Shaping a minibinder against a peptidyl-prolyl cis-trans isomerase

The surface this binder covers is made of strands bearing aromatic side chains, glycine-rich loops and a little helix. It belongs to a peptidyl-prolyl cis-trans isomerase from a Gemmatimonadota bacterium. All structures and binding outcomes here are computed, not measured.

Target sequence: MEFDATLDLDGPDLVRLDSGLRYLVLGEGTGEPAASGDQVEIRYTGWLTDGREFDSGSFPFALGGGGVIAGFDQGVEGMKVGERRTIVIPPELGYGETGAAGGLIPPGATLVFGIELTRITR

Starting binder, a helical chain of 63 residues: SMSYQEKSDLIYELIQRIRALGPPPEIREVVDEYNSMLIISNMTEEELDEAIEELKELLKELQ

Here is the predicted structure of the unmutated complex.
């Protein structure tokens, strides 16, 4: 996945949750939507808002189990298999003022992830 | 003893050191899983300790 420098993070097409999470659906999926308690797997690429990629990969987790940063639980909730989103995670739902990865994710960073839901196991 | 953040930072440093050595596929896969956990997962302090121990062993094997 590539960073979309033209994405307007304040644009009208973004869904905004009360928590401050924002997301944009880039591709629709099919089937039942992911819900809390499901085991899910995502393919992801993560960037800082300046376009620097900090990681990419695939990651399985229990949705809503508290085992991932809160932005991921919220950003994956309701996705269908094959759905693609850009999610925008404010620091409060990510790494806050601490940062991560030896400073690769700086304090106060907003994170941008491109994600695809690849599997749901119930 | 190390703080949570110090352990997290050490894991990232160990991952970078191992990747720089061009590890074989089986080691690369383990390292990639830890990197994803570090970025996405809320690792417990026990999980951080286990990751540090395993990553140090992998680095030692490659050197």
């Amino acid at each position: 996945m590539e960073f979309d420098a033209t994405l307007d993070l304040d644009g009208p097409d973004l869904v905004r949750l009360d928590s401050g999470l924002r997301y944009l659906v880039l591709g629709e999926g099919t089937g039942e939507p992911a819900a809390s308690g499901d085991q899910v797997e995502i393919r992801y690429t993560g960037w800082l808002t300046d376009g620097r990629e900090f990681d990419s990969g695939s990651f399985p987790f229990a949705l809503g189990g508290g085992g991932v940063i809160a932005g991921f639980d919220q950003g994956v909730e309701g996705m269908k298999v094959g759905e693609r989103r850009t999610i925008v995670i404010p620091p409060e739902l990510g790494y806050g003022e601490t940062g991560a990865a030896g400073g690769l994710i700086p304090p106060g960073a907003t994170l941008v992830f491109g994600i695809e839901l690849t599997r749901i196991t119930r | 003893s190390m703080s949570y953040q110090e352990k997290s930072d050490l894991i990232y440093e160990l991952i970078q050191r191992i990747r720089a050595l061009g590890p074989p596929p089986e080691i690369r896969e383990v390292v990639d899983e830890y990197n994803s956990m570090l970025i996405i997962s809320n690792m417990t302090e026990e999980e951080l300790d286990e990751a540090i121990e395993e990553l140090k062993e992998l680095l030692k094997e490659l050197q």

Every replacement is in the binder, and each variant is built on the running best and compared with it. The starting design, which cannot be placed reliably on the target, is the first running best.

1. Q: Is predicted binding lower or higher after Glu46Lys?
A: Neither; essentially the same. Reversing this charge in the binder's third helix still leaves no dependable model of the complex, so there are no contacts to compare. The starting design stays.

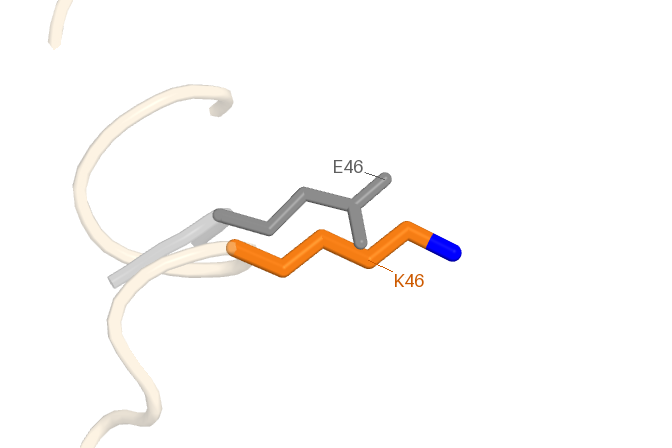
Glu46Lys, with the old side chain gray and the new one orange; target residues, blue in these close-ups, are too distant to appear here. Here and below, any dashes link polar atoms that lie close in one sampled model; the text counts only contacts that most of the models share.

2. Q: Asn35Met: good idea or bad idea for predicted binding?
A: Good idea; predicted affinity rises sharply. The binder now takes up a defined position, with Met35, in its second helix, resting against the target's Asp55. A longer, flexible, nonpolar side chain may fit there more easily than a short amide, though this contact alone hardly explains so large a change. Met35 is carried forward.

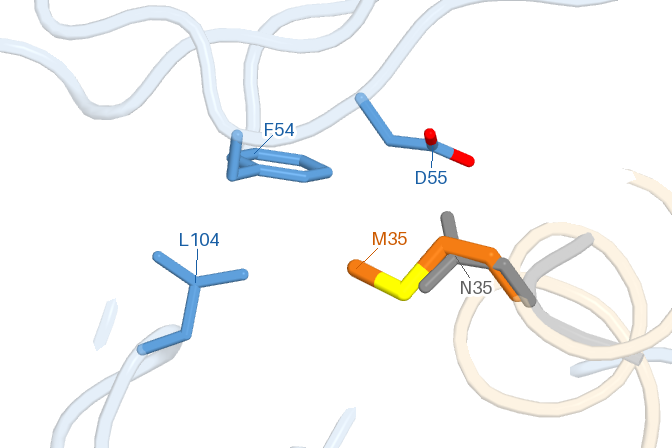
Asn35Met beside the target's Phe54, Asp55 and Leu104.

3. Q: If the binder carried Ser41Val, would its predicted binding get stronger?
A: No, it would weaken instead. Serine and valine at this loop position both lie against the target's Phe59, so the contacts do not explain the loss. Branched valine may suit the loop's backbone less well. Ser41 stays.

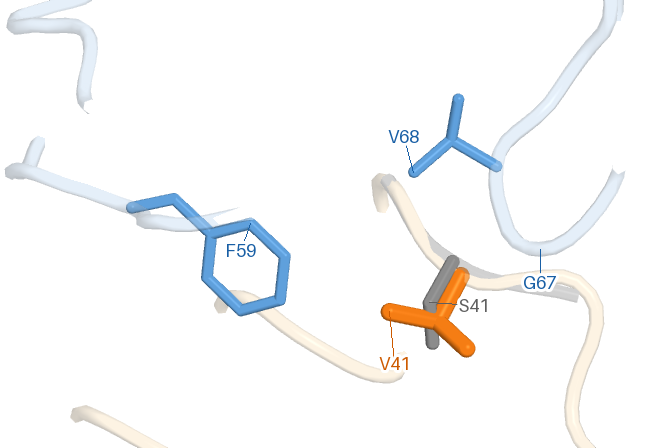
Ser41Val with the target's Phe59, Gly67 and Val68.

4. Q: Is predicted binding lower or higher after Met35Glu?
A: Much lower. Glutamate still touches the target's Asp55, but brings a negative charge up to another negative charge. Repulsion is the likely cause, and the disturbance spreads: the binder's Ile39 loses the target's Phe113, and its Ser41 loses Phe59. Met35 stays.

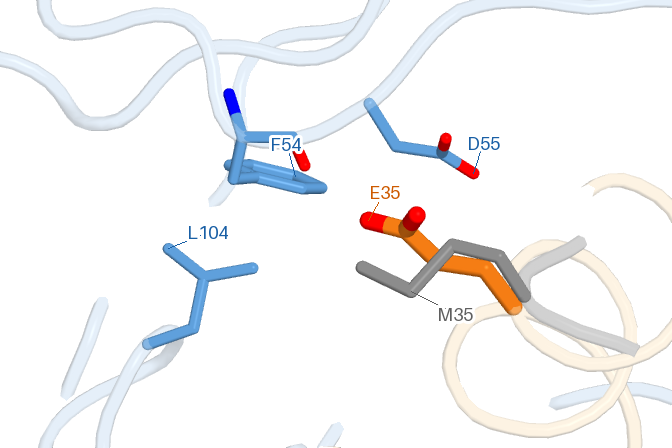
Met35Glu near the target's Phe54, Asp55 and Leu104.

5. Q: Ser36Tyr/Ile39Asp/Ile40Leu: good idea or bad idea for predicted binding?
A: Bad idea; predicted binding drops steeply, and the complex can no longer be modelled reliably. All three positions are in the second helix. Ser36 had hydrogen-bonded to the target's Tyr44, Ile39 had nestled among its Phe54, Asp55, Ile105 and Phe113, and Ile40 among its Tyr44, Phe59, Val68 and Phe72. Burying aspartate in mostly oily surroundings, next to Asp55, is probably costly, but this variant cannot separate the replacements. None is kept.

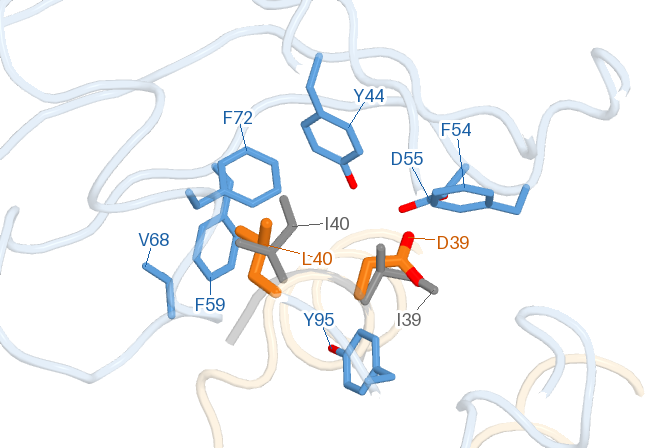
Ile39Asp and Ile40Leu laid onto the earlier design's pose, among target residues including Tyr44, Phe54, Asp55 and Phe59.

6. Q: If the binder carried Ser8Asn, would its predicted binding get stronger?
A: Yes, it would get stronger. Ser8, in the first helix, only grazes the target's Ala101, whereas asparagine hydrogen-bonds to that residue's backbone. The longer reach of the amide probably lets it meet a polar group in the loop that serine misses. Asn8 joins the running best.

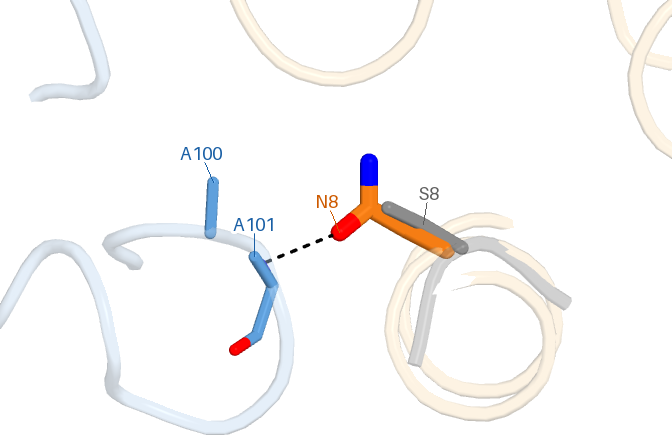
Ser8Asn next to the target's Ala100 and Ala101.

7. Q: Is predicted binding lower or higher after Met35His?
A: Neither; about the same. Histidine keeps the contact with the target's Asp55 and adds a hydrogen bond to the backbone of its Phe54, while the binder's Ile39 slips away from the target's Phe113. Gain and loss may cancel. Evidently the position can take a polar ring, but Met35 stays.

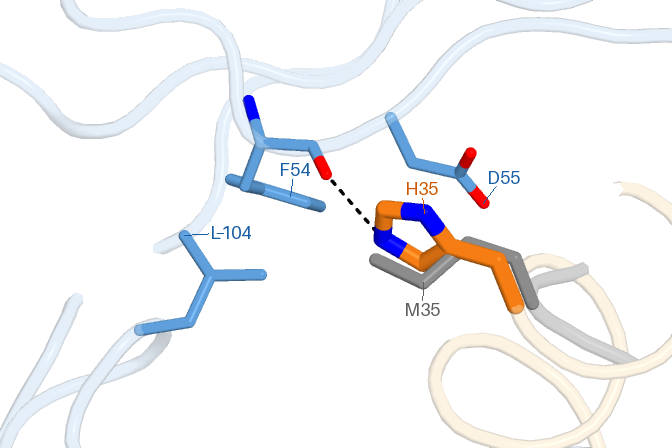
Met35His with the target's Phe54, Asp55 and Leu104.

8. Q: Tyr12Phe/Leu38Lys/Ile40Leu: good idea or bad idea for predicted binding?
A: Bad idea; predicted binding falls a long way, and no trustworthy placement remains. The binder's Tyr12 had leaned on the target's Ala101 and Leu104. Its Leu38 had also touched Ala101, and hydrogen-bonded through its backbone to the target's Tyr95. The variant removes a hydroxyl, puts a charge at a nonpolar contact and reshapes the buried residue 40, so the blame cannot be assigned. The running best is unchanged.

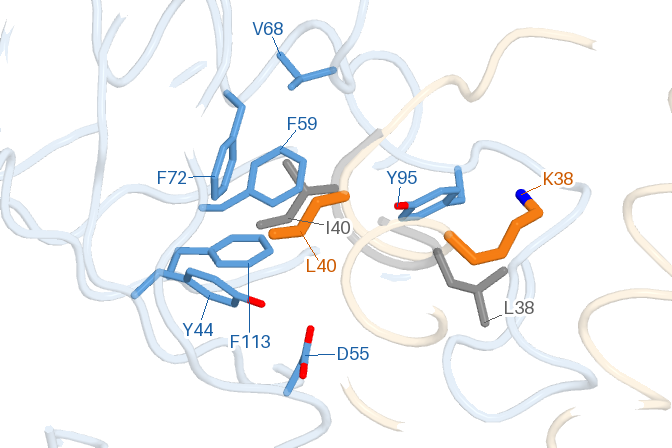
Leu38Lys and Ile40Leu with target residues including Tyr44, Phe59, Phe72 and Tyr95.

9. Q: If the binder carried Glu47Asp, would its predicted binding get stronger?
A: No, it would stay about the same. Neither acid makes lasting contact with the target from this spot in the third helix, so shortening the side chain probably has little to disturb. Glu47 stays.

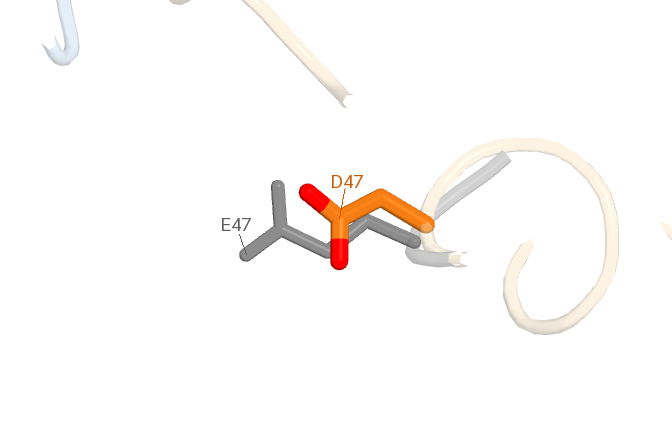
Glu47Asp, with no target residue near enough to draw.

10. Q: Is predicted binding lower or higher after Ile39Leu/Ile40Val/Ser41Met?
A: Far lower. Leu39 keeps most of isoleucine's partners but misses the target's Phe113. Val40 keeps the same neighbours with a smaller side chain, and Met41 loses a faint touch on the target's Phe59. Together these modest changes may fill the aromatic pocket less snugly, although no single one is shown to be responsible. All are dropped.

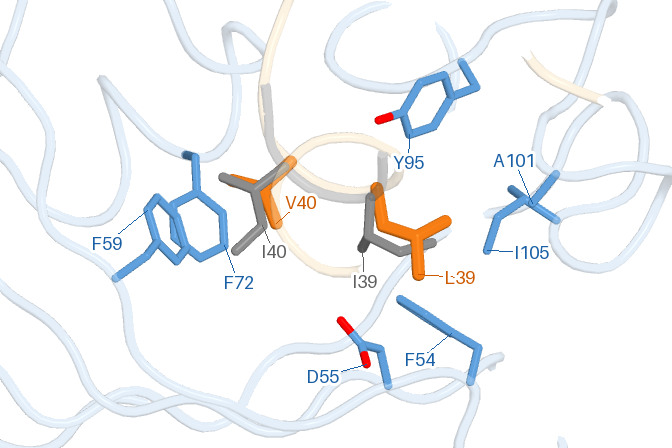
Ile39Leu and Ile40Val among target residues including Phe54, Phe59, Phe72 and Ile105.

11. Q: Asp9Asn/Val30Ser/Ser36His: good idea or bad idea for predicted binding?
A: Good idea; predicted affinity rises. Asn9, like the aspartate before it, touches the target's Gly102 and hydrogen-bonds to its backbone. Residue 30 has no stable target contact in either form. His36 keeps serine's hydrogen bond to the target's Tyr44 and its contact with Phe59, adds a hydrogen bond to Asp55, and lies against Tyr44 and Gly57. A ring able to donate and accept hydrogen bonds is a plausible source of the gain, but the replacements arrive together. All three are carried forward.

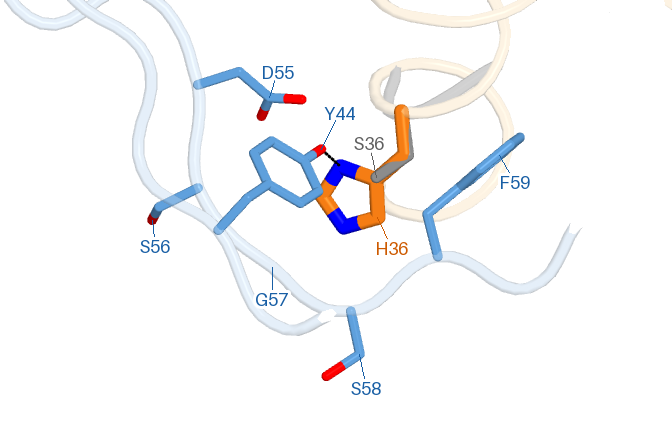
Ser36His with target residues including Tyr44, Asp55, Gly57 and Phe59.

12. Q: If the binder carried Gln5Thr, would its predicted binding get stronger?
A: No, it would hardly change. Both side chains rest against the target's Thr98 from near the start of the first helix, suggesting that this contact does not need glutamine's length. Gln5 stays.

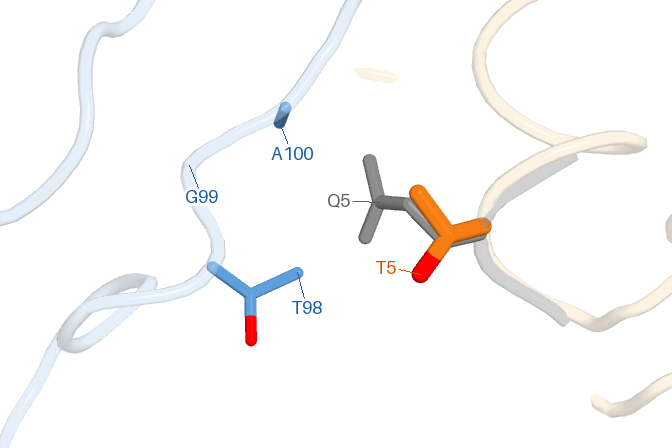
Gln5Thr beside the target's Thr98, Gly99 and Ala100.

13. Q: Is predicted binding lower or higher after His36Tyr?
A: Much lower. Tyrosine still touches the target's Phe59, but gives up the hydrogen bonds to Tyr44 and Asp55 and the packing on Tyr44 and Gly57. The binder's Met37 also leaves Phe59, and a new contact between its Ile40 and the target's Phe113 does not compensate. Tyrosine seems too long for a polar niche that serine and histidine can both use. His36 stays.

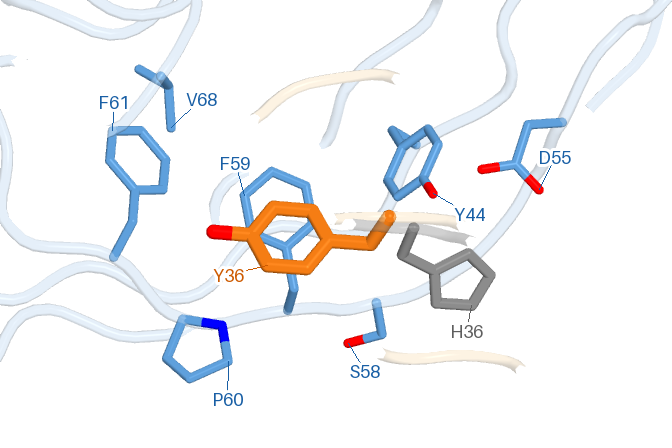
His36Tyr with target residues including Tyr44, Asp55, Ser58 and Phe59.

14. Q: Ile40Leu: good idea or bad idea for predicted binding?
A: Neither, really; predicted binding holds steady. Leucine trades the target's Val68 for Phe113, while keeping Tyr44, Phe59, Phe72 and the backbone hydrogen bond with Ile69. This pocket appears to accept either shape. That points toward the other replacements in variants 5 and 8, although those were built on earlier designs. Ile40 stays.

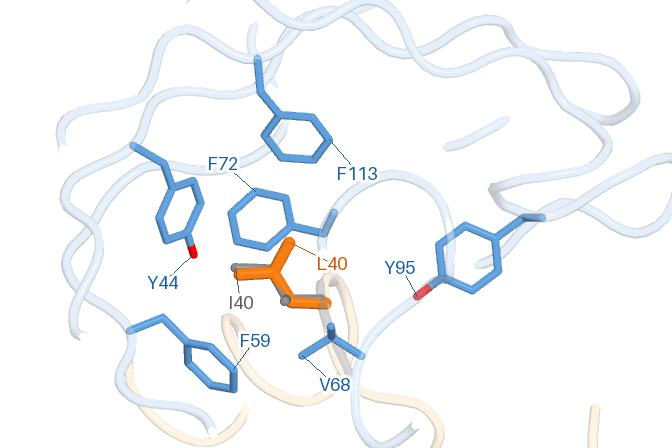
Ile40Leu among target residues including Tyr44, Phe59, Val68, Phe72 and Phe113.

15. Q: If the binder carried Met37Ile/Ile39Val/Ile40Ala, would its predicted binding get stronger?
A: No, it would weaken greatly. Ile37 only brushes the target's Phe59, where methionine sat firmly. Val39 no longer reaches the target's Phe113, and Ala40 loses Tyr44 and Val68. The backbone hydrogen bonds survive, so the likely trouble is the combined loss of hydrophobic packing. None is kept.

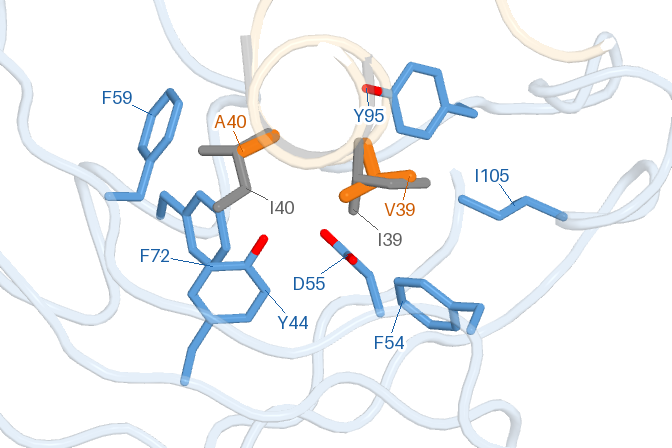
Ile39Val and Ile40Ala with target residues including Tyr44, Phe54, Phe59 and Phe72.

16. Q: Is predicted binding lower or higher after Met35Gln/His36Lys/Ser41Ala?
A: Far lower. Gln35 exchanges packing on the target's Asp55 for a hydrogen bond to the backbone of Phe54. Lys36 still touches the target's Phe59 and finds the backbone of Ser58, but abandons Tyr44, Asp55 and Gly57. Ala41 makes the same light contacts as serine. The new hydrogen bonds seem a poor trade for the lost hold around Asp55, though each replacement's share is unknown. The running best stands.

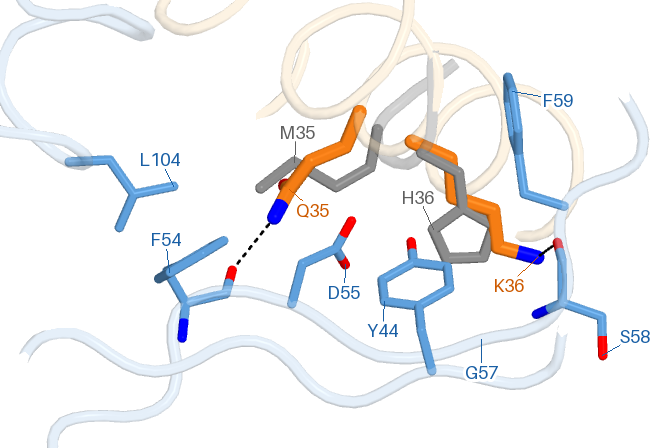
Met35Gln and His36Lys with target residues including Tyr44, Phe54, Asp55 and Ser58.

17. Q: Tyr12Val: good idea or bad idea for predicted binding?
A: Bad idea; predicted binding drops sharply. Valine touches the target's Ala101 but falls short of Leu104. Along the same helix, the binder's Gln5 lets go of the target's Thr98, and its Asn9 loses both packing and hydrogen bonding with Gly102. Tyrosine's large side chain probably seats the whole first helix against this loop. Tyr12 stays.

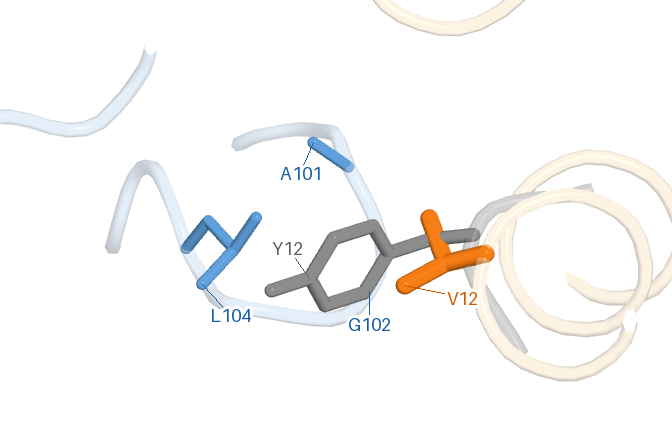
Tyr12Val near the target's Ala101, Gly102 and Leu104.

18. Q: If the binder carried Gln5Glu/Asn8Arg/His36Lys, would its predicted binding get stronger?
A: No, it would become far weaker, with no reliable docked structure. Charged side chains replace those that contacted the target's Thr98, the backbone of its Ala101, and its Tyr44 and Asp55. Disturbing both contacting helices at once may be too much, but the cause cannot be narrowed further. All are dropped.

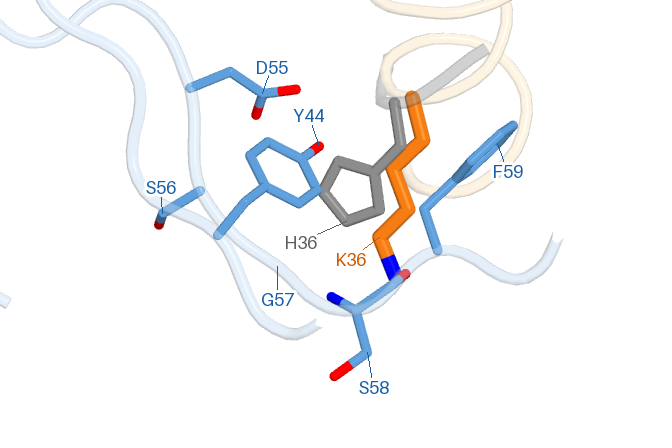
His36Lys with target residues including Tyr44, Asp55, Gly57 and Phe59.

The best design overall is variant 11, which carries Ser8Asn/Asp9Asn/Val30Ser/Asn35Met/Ser36His. It is predicted to bind far better than the start, with a confidently modelled interface.

Final binder sequence: SMSYQEKNNLIYELIQRIRALGPPPEIRESVDEYMHMLIISNMTEEELDEAIEELKELLKELQ

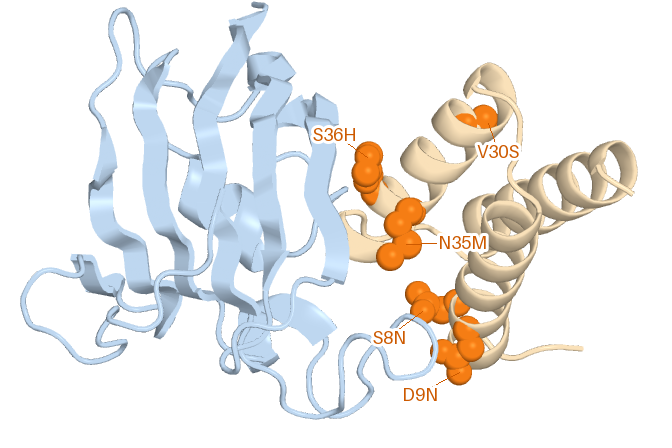
The whole final complex, with the target pale blue, the binder pale orange and the side chains that differ from the start as orange spheres.

What does this target want from a binder? The predictions favor hydrophobic side chains at the end of the binder's second helix, filling the pocket lined by the target's Tyr44, Phe54, Phe59, Phe72 and Phe113. That means isoleucine at 39 and isoleucine or leucine at 40, flanked by Met37 and Leu38. Hydrogen bonds hold this stretch in place: the backbones of binder residues 38 and 39 pair with the target's Tyr95, that of 40 with Ile69, and the binder's Asn42 with the target's backbone from Gly66 to Val68.

Beside the pocket, the predictions favor methionine or histidine at binder position 35, and histidine at 36 to bridge the target's Tyr44 and Asp55. On the first helix they favor tyrosine at 12 and asparagine at 8, with Asn9 also reaching the backbone of the target's Ala101–Gly102 loop. Position 5 accepts glutamine or threonine, and the third-helix replacements tried make little difference.

The single replacements to avoid, by these predictions, are glutamate at 35 next to the target's Asp55, tyrosine at 36, and valine at 12 or 41. Combinations that shrink residues 39 and 40, or put charges at 36, 38 or 39, also fare poorly, though their individual effects remain unresolved.